The target is a DinI family protein from Pasteurellaceae.

Target sequence: MMQQSIDLALLKPQSIKEPQFLKAIAIVEEKLKQEYPNAIVRVRQSPSMSGLSVFGFGKNGRKEIEFFLENLFNDSYLFDEY

Starting antibody Fv, numbered sequentially along each chain: VH: QVQLQQSDAELVKPGASVKISCKASGYDITKSRLHWVKQKPEQGLEWIGYIRPENGITKYNEKFKGKATLTADKSSSTAYMQLNSLTSEDSAVYFCKMTAKAYWGQGTTLTVSS VL: DIVMTQSQKFMSTSLGNRVSVTCKASQNVYFLVAWFQQKPGQSPKTLIYSAESRHSGVPDRFTGSGSGTDFTLTINNVQSEDLAEYFCQQGFNAPFTFGGGTKLEIK

Co-folded model of the target and the binder:
């Protein structure tokens, strides 16, 4: 069985303060672990640009994870002041 | 200073459509989502949906799909909400709201009179 | 949909008192709750975002607390201008629902 992993690096938006951003990315990590319980998941702050690395999910796995993340970001205020 | 200025009150007949505008000043609207909220007299607040003016992405409360259409014009810093097939249940005050900086428009009163 | 419940529709207090407005979410919304003040005939005004952060220009006698499902807006040293209705809103998952409101009366 191939080990699944998700590594997500996120650039902090200028509109929110760092303490809030760190809490928000911890929630993103928790939600990814809940959705993909067999995966090793890491979500971290990036100083320069956002990036997603996905291994062990097969041909369409990356697209499915991207869709999950897009919905999570669009359906919440995680990265807004309000 | 950030300000959201909404279009004037509207009095319309059932079955018509109306387009309410929300113009932002003092802030780049492409850096925020613009939300719309409905408030009927003596009732609570209902979230209608949002638009991201940067790319036109929208999200709607399921209750308002087909009723409301959200658009934006980046060049004029203006968001719009069109309400279709109006009935008396659509009579309300409608607010626009920016999530960045948390400012509310002054509200637009819509009266649908049969 | 996440239901936001403000169990007290009306509250009455005197100048200088401390009052707490509560809001309960039907599921975990983490820290993603905002509080709004609406005075008669006016649009809402943001008081608190992210459960505890005061919006610019809001007096420090307004404080927010809570996480998960239970949230509180506390008004210390109530002033006459605090006559208003207070709403919570969750921002964790669309549709971004509001509480039913709490009207504060000042004797």

Every structure and outcome here is a computer model's view of the interface, and none comes from a laboratory measurement.

## Round 1: VL Y30R + VL A94K

What is your call on VL Y30R + VL A94K: keep, cut or indifferent?

Prediction: Indifferent; binding is flat, and the starting design remains the incumbent.

In CDR-L1, arginine preserves tyrosine's packing on target I27 and turns its hydrogen bond to E30 into a salt bridge. In CDR-L3, lysine retains the backbone hydrogen bond to target D75 and also rests against that residue. The charges suit their acidic neighbours, but may largely replace interactions that already work.

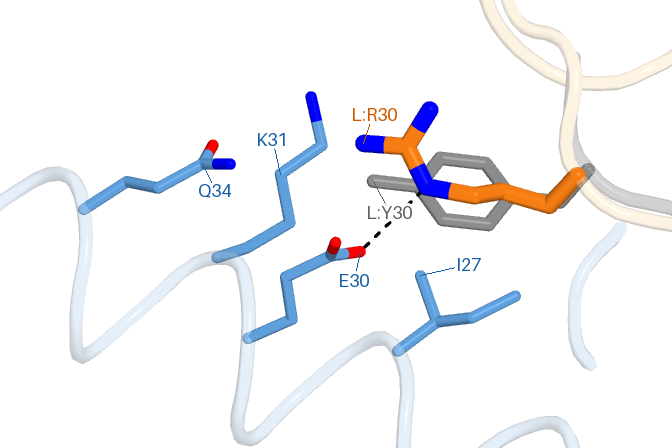
VL Y30R beside target I27, E30, K31 and Q34, with the old side chain gray, the new one orange and the target's residues blue. In every panel, a dashed line is a polar contact in that particular model; a bond that most other predictions lack is treated as absent in the text.

## Round 2: VH R33W

Does VH R33W weaken binding?

Prediction: Yes, severely.

This CDR-H1 arginine hydrogen-bonds to the target backbone at N74 and S76, lies against Y77 and forms a salt bridge with D80. The model cannot place the tryptophan variant reliably. A rigid, neutral ring probably cannot replace a charged group that donates hydrogen bonds in several directions.

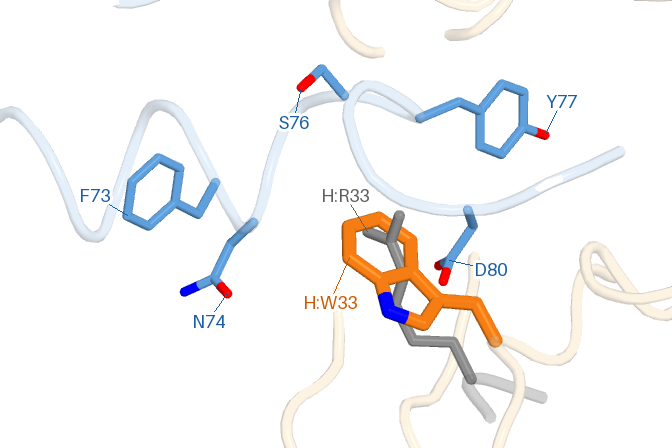
VH R33W with target F73, N74, S76, Y77 and D80.

## Round 3: VL L32E + VL N93T

How does VL L32E + VL N93T look for binding?

Prediction: Poor; binding deteriorates.

VL L32, in CDR-L1, nestles against target Y77 and L78, while VL N93, in CDR-L3, only grazes D75. The variant's position on the target is uncertain. Putting a carboxylate into a hydrophobic contact is the likelier culprit, though the pair cannot be separated.

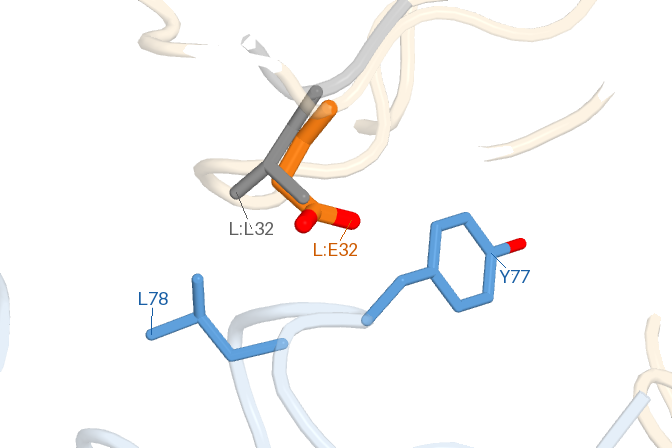
VL L32E with target Y77 and L78.

## Round 4: VH R52Y + VH A100L

Is the interaction likely to be reinforced by VH R52Y + VH A100L?

Prediction: No, likely undermined.

VH R52, in CDR-H2, hydrogen-bonds to target N74, and VH A100, in CDR-H3, just brushes Y82. No dependable complex emerges for the variant. The ring or the larger leucine might fit badly, but the contacts do not say which.

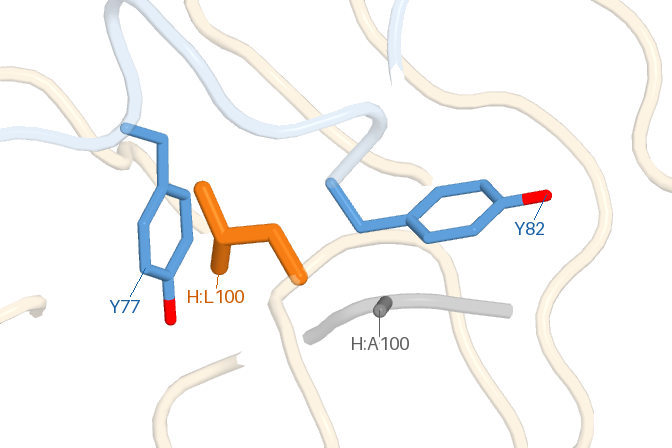
VH A100L near target Y77 and Y82, with the variant laid onto the earlier design's pose.

## Round 5: VH R52Q

With VH R52Q, is binding increased, decreased or unchanged?

Prediction: Essentially unchanged, so the incumbent stays.

Glutamine gives up the hydrogen bond to target N74 and hardly reaches that residue. Neither that bond nor the positive charge seems essential, which suggests that their loss alone does not explain round 4.

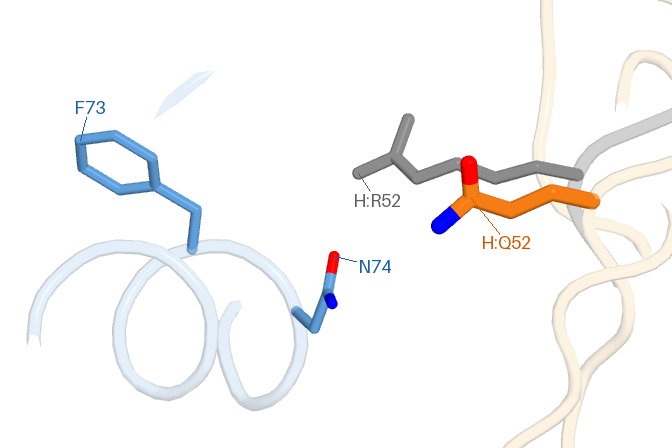
VH R52Q with target F73 and N74.

## Round 6: VH T99Q + VL A94R

Would you keep VH T99Q + VL A94R, cut it, or call it indifferent?

Prediction: Cut; binding worsens.

VH T99, in CDR-H3, sits against target Y77 and D80, and VL A94 bonds backbone to backbone with D75. The variant has no trustworthy placement. Since VL 94 accommodates lysine in round 1, suspicion leans toward glutamine crowding the threonine's site, although arginine may also contribute.

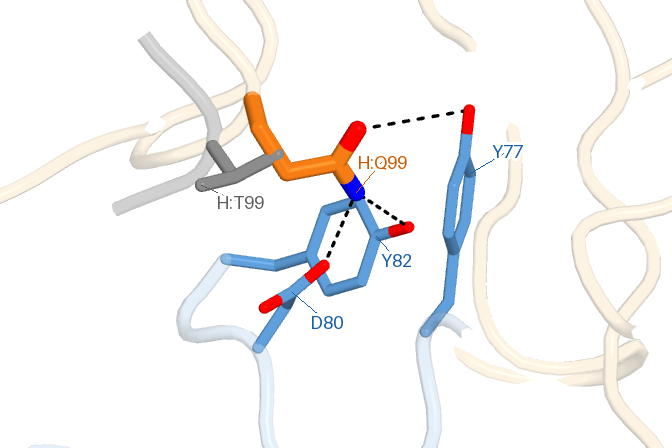
VH T99Q with target Y77, D80 and Y82.

## Round 7: VL F96Y

Does VL F96Y weaken binding?

Prediction: Yes, it does.

This CDR-L3 phenylalanine lies across target D75, S76 and Y77. Adding just a hydroxyl leaves the model unsure how the partners meet. The site may accommodate extra length or polarity poorly.

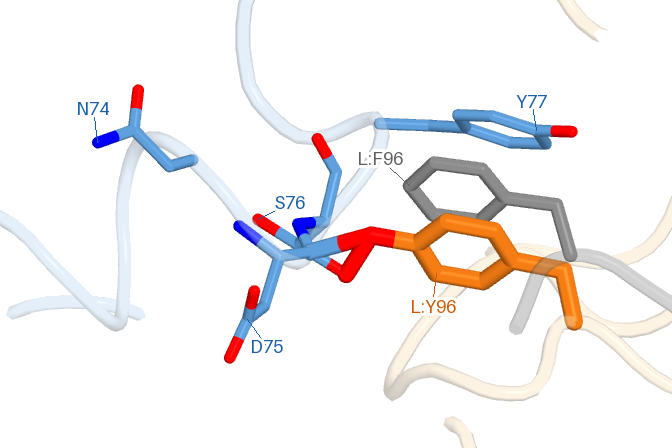
VL F96Y with target N74, D75, S76 and Y77.

## Round 8: VH T99S + VL F31Y

How does binding look with VH T99S + VL F31Y?

Prediction: Promising; binding improves, and this becomes the incumbent.

Serine keeps threonine's contacts with target Y77 and D80 and adds a hydrogen bond to D80, perhaps because its hydroxyl turns more freely without the methyl. In CDR-L1, tyrosine loses phenylalanine's contact with target Q20, stays against K23 and I27, and hydrogen-bonds to the A24 backbone. Either mutation, or both, could supply the gain.

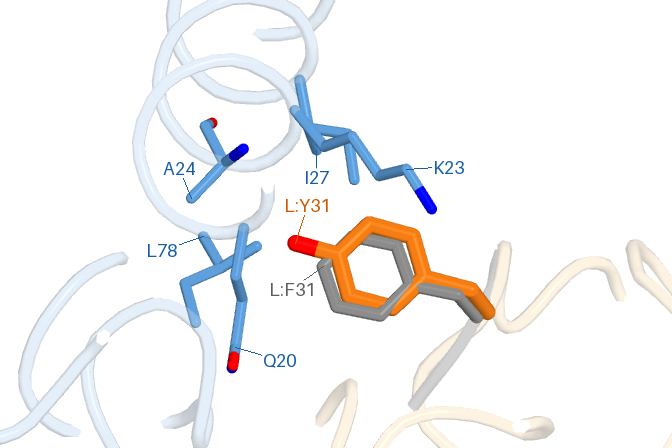
VL F31Y with target Q20, K23, A24, I27 and L78.

## Round 9: VH R33N + VH R52I

Is VH R33N + VH R52I likely to reinforce the interaction?

Prediction: No, it is likely weakened.

Asparagine at VH 33 scarcely touches target N74, abandoning arginine's backbone hydrogen bonds, Y77 contact and D80 salt bridge. Isoleucine at VH 52 leans on N74 instead of hydrogen-bonding to it. New bonds from the VL L32 and V33 backbone to target Y82 do not compensate. Given rounds 2 and 5, losing VH R33 is the more plausible cause.

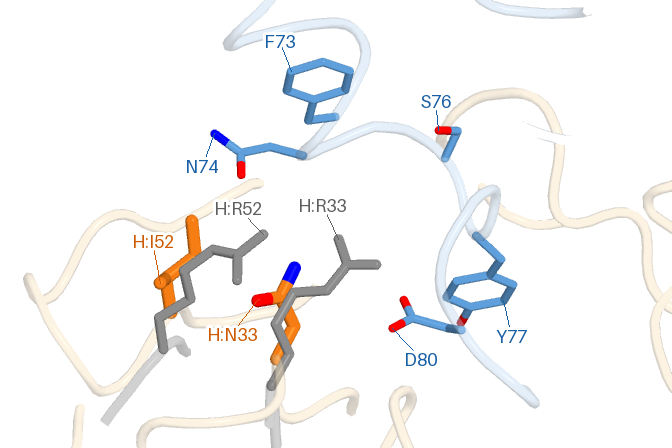
VH R33N + VH R52I with target F73, N74, S76, Y77 and D80.

## Round 10: VL F96I

Would you class binding with VL F96I as increased, decreased or unchanged?

Prediction: About unchanged; the mutation is not carried forward.

Isoleucine keeps the contact with target Y77 but loses D75 and S76. Elsewhere, VH K101 gains a salt bridge to target E81, which may offset that. Set beside round 7, this suggests a smaller hydrophobe is tolerated better than a longer, polar ring.

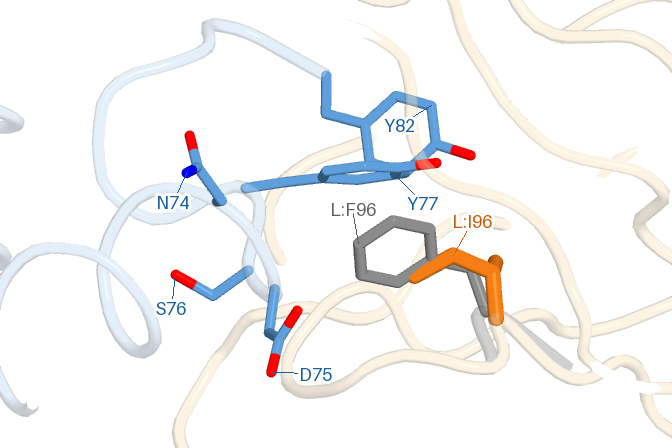
VL F96I with target N74, D75, S76, Y77 and Y82.

## Round 11: VL Y49N

Keep, cut or indifferent: what is your call on VL Y49N?

Prediction: Keep; binding improves, giving a new incumbent.

This framework tyrosine rests on target E81 and Y82 and hydrogen-bonds to E81. Asparagine still touches E81 but bonds to the Y82 backbone instead. Target Y82 also gains backbone bonds from VL L32 and V33 and packing from VL F36, while the hydrogen bonds from VH S99 to target D80 and VL S50 to target Q20 disappear. The smaller side chain may let the target's tail settle closer.

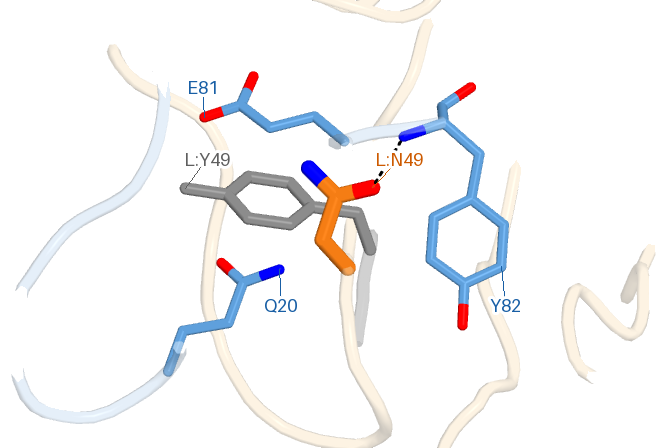
VL Y49N with target Q20, E81 and Y82.

## Round 12: VH Y50V

Is binding weakened by VH Y50V?

Prediction: Yes, by a wide margin.

This CDR-H2 tyrosine hydrogen-bonds to the backbone of target N74. With valine, the model finds no convincing arrangement. A short, branched side chain can neither make that bond nor fill the ring's space, and either loss could matter.

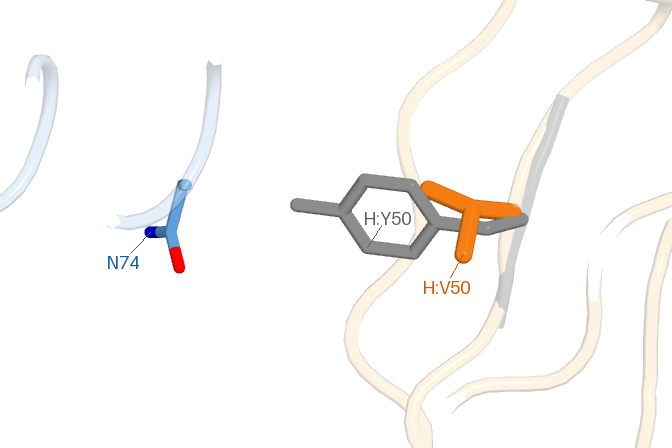
VH Y50V near target N74, with the variant laid onto the earlier design's pose.

## Round 13: VH Y50R

How does VH Y50R look for binding?

Prediction: Very poor; binding deteriorates sharply.

Arginine keeps the hydrogen bond to the target N74 backbone and even adds packing there. However, VH R33 shifts its own backbone bond from target N74 to F73, and VH S99 loses contact with target Y77. These changes hardly explain so large a drop. Together with valine, they suggest that tyrosine's shape matters, perhaps by keeping its neighbours in place.

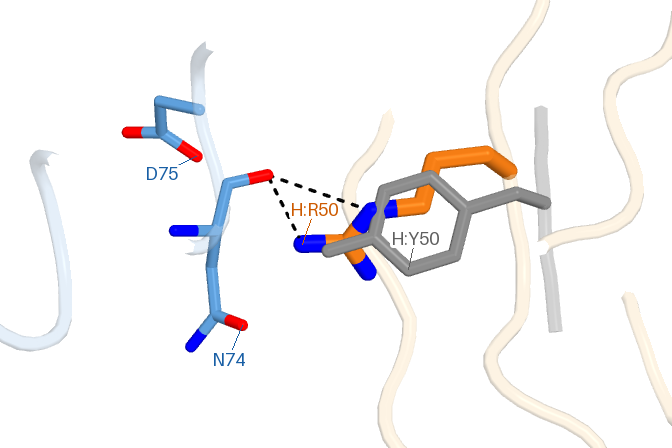
VH Y50R with target N74 and D75.

## Round 14: VL V33M + VL F96Y

Is the interaction likely to be reinforced by VL V33M + VL F96Y?

Prediction: No, likely undermined badly.

In CDR-L1, methionine loses valine's backbone bond to target Y82 and has no lasting target contact. Tyrosine at VL 96 keeps the ring's packing and adds hydrogen bonds to the target backbone at D75 and S76. VH S99 regains its bond to target D80, but others break: VH K97 to Y82, VH S99 to E81 and VL Y30 to E30. VL F96Y is already unfavorable alone, and methionine may compound that by disturbing the tail's seat.

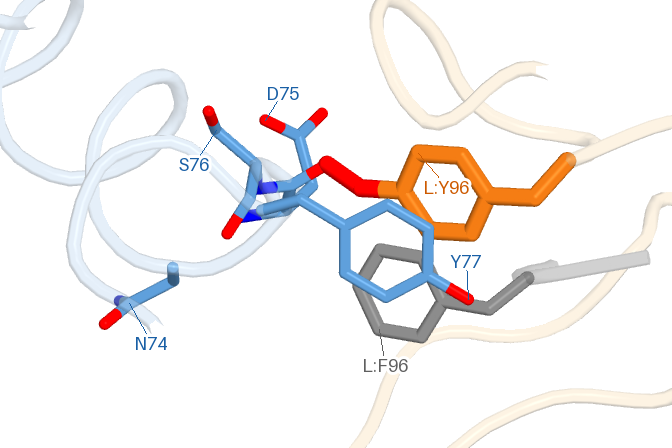
VL F96Y with target N74, D75, S76 and Y77.

## Round 15: VL G91Q

Does VL G91Q leave binding increased, decreased or unchanged?

Prediction: Increased; this variant becomes the incumbent.

Glycine in CDR-L3 offers only a backbone hydrogen bond to target Y77. Glutamine keeps it and lays a side chain against that tyrosine, plausibly filling empty space. Contacts along the tail also shift: VH Y27 and the VH K101 backbone bond to target E81, and VH S99 recovers its hydrogen bond to D80. Meanwhile VH K97 releases target Y82, and VH S99 loses its D80 packing and backbone bond to E81.

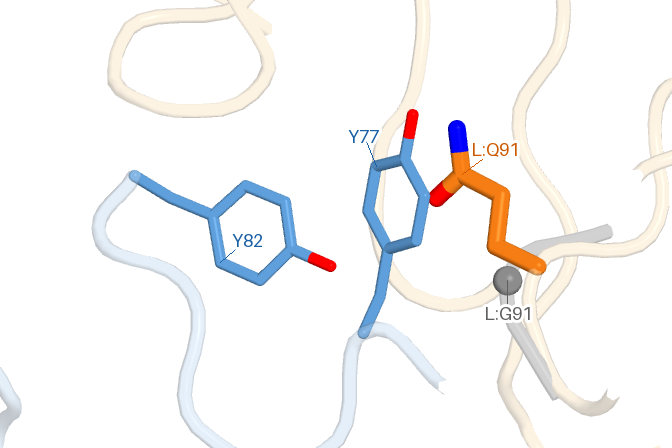
VL G91Q with target Y77 and Y82.

## Round 16: VH R33F

What is your call on VH R33F: keep, cut or indifferent?

Prediction: Cut; binding worsens greatly.

Phenylalanine merely rests on target N74, as VH Y50 now does too. The bonds to the N74 and S76 backbone and the D80 salt bridge are gone. As with tryptophan and asparagine, the substitute apparently lacks arginine's combination of reach, charge and hydrogen-bond donors.

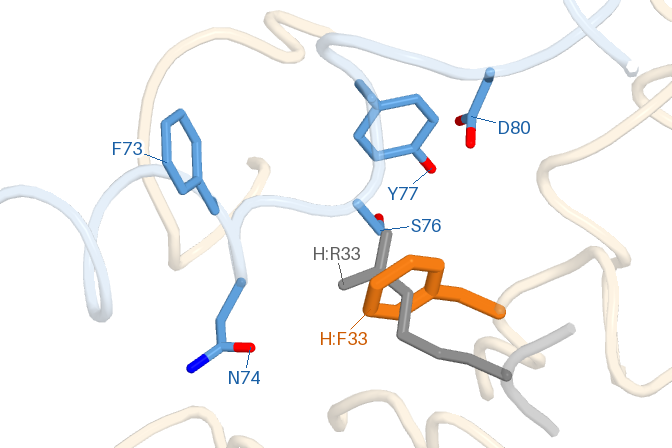
VH R33F with target F73, N74, S76, Y77 and D80.

## What the target wants

The best design is the round 15 incumbent, carrying VH T99S + VL F31Y + VL Y49N + VL G91Q. It is predicted to bind far better than the start, with a confidently modelled interface.

Final sequence: VH: QVQLQQSDAELVKPGASVKISCKASGYDITKSRLHWVKQKPEQGLEWIGYIRPENGITKYNEKFKGKATLTADKSSSTAYMQLNSLTSEDSAVYFCKMSAKAYWGQGTTLTVSS VL: DIVMTQSQKFMSTSLGNRVSVTCKASQNVYYLVAWFQQKPGQSPKTLINSAESRHSGVPDRFTGSGSGTDFTLTINNVQSEDLAEYFCQQQFNAPFTFGGGTKLEIK

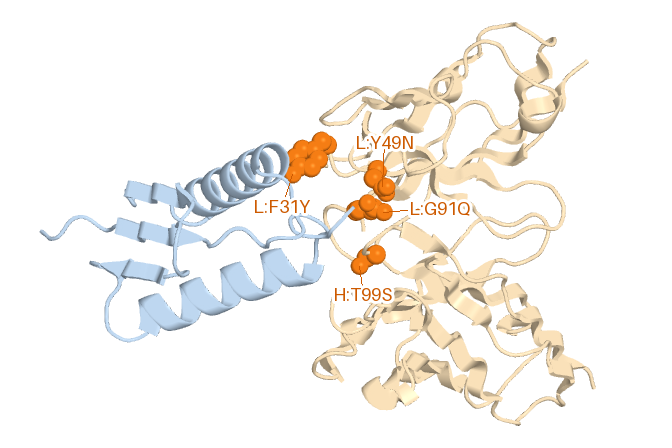
The whole final complex, with the target pale blue, the binder pale orange and side chains that differ from the start as orange spheres.

The predictions favor a close grip on target N74 through Y82, where a helix ends in an acidic tail. Keep arginine at VH 33 for the target backbone and D80, and tyrosine at VH 50 for N74. VH K59 and K101 supply positive partners for target D75 and E81, while VH 52 tolerates glutamine.

Target Y77 is best surrounded. VH H35 and K97 hydrogen-bond to it, and VH S99 and VL L32, Q91 and F96 press against it. The modelled preferences are a small hydroxyl at VH 99, hydrophobes at VL 32 and 96, glutamine over glycine at VL 91, and asparagine over tyrosine at VL 49, beside target Y82. On the target's other helix, the aromatic VL Y30, Y31 and F92 cover K23, I27, E30 and K31.

The predictions argue against replacing VH R33 or Y50 and against tyrosine at VL 96. Less certainly, because they appear only in pairs, they disfavor an acid at VL 32 and larger residues at VH 99, VH 100 or VL 33. An added hydrogen bond or salt bridge is no guarantee of better predicted binding, so judge each by what happens to the contacts around it.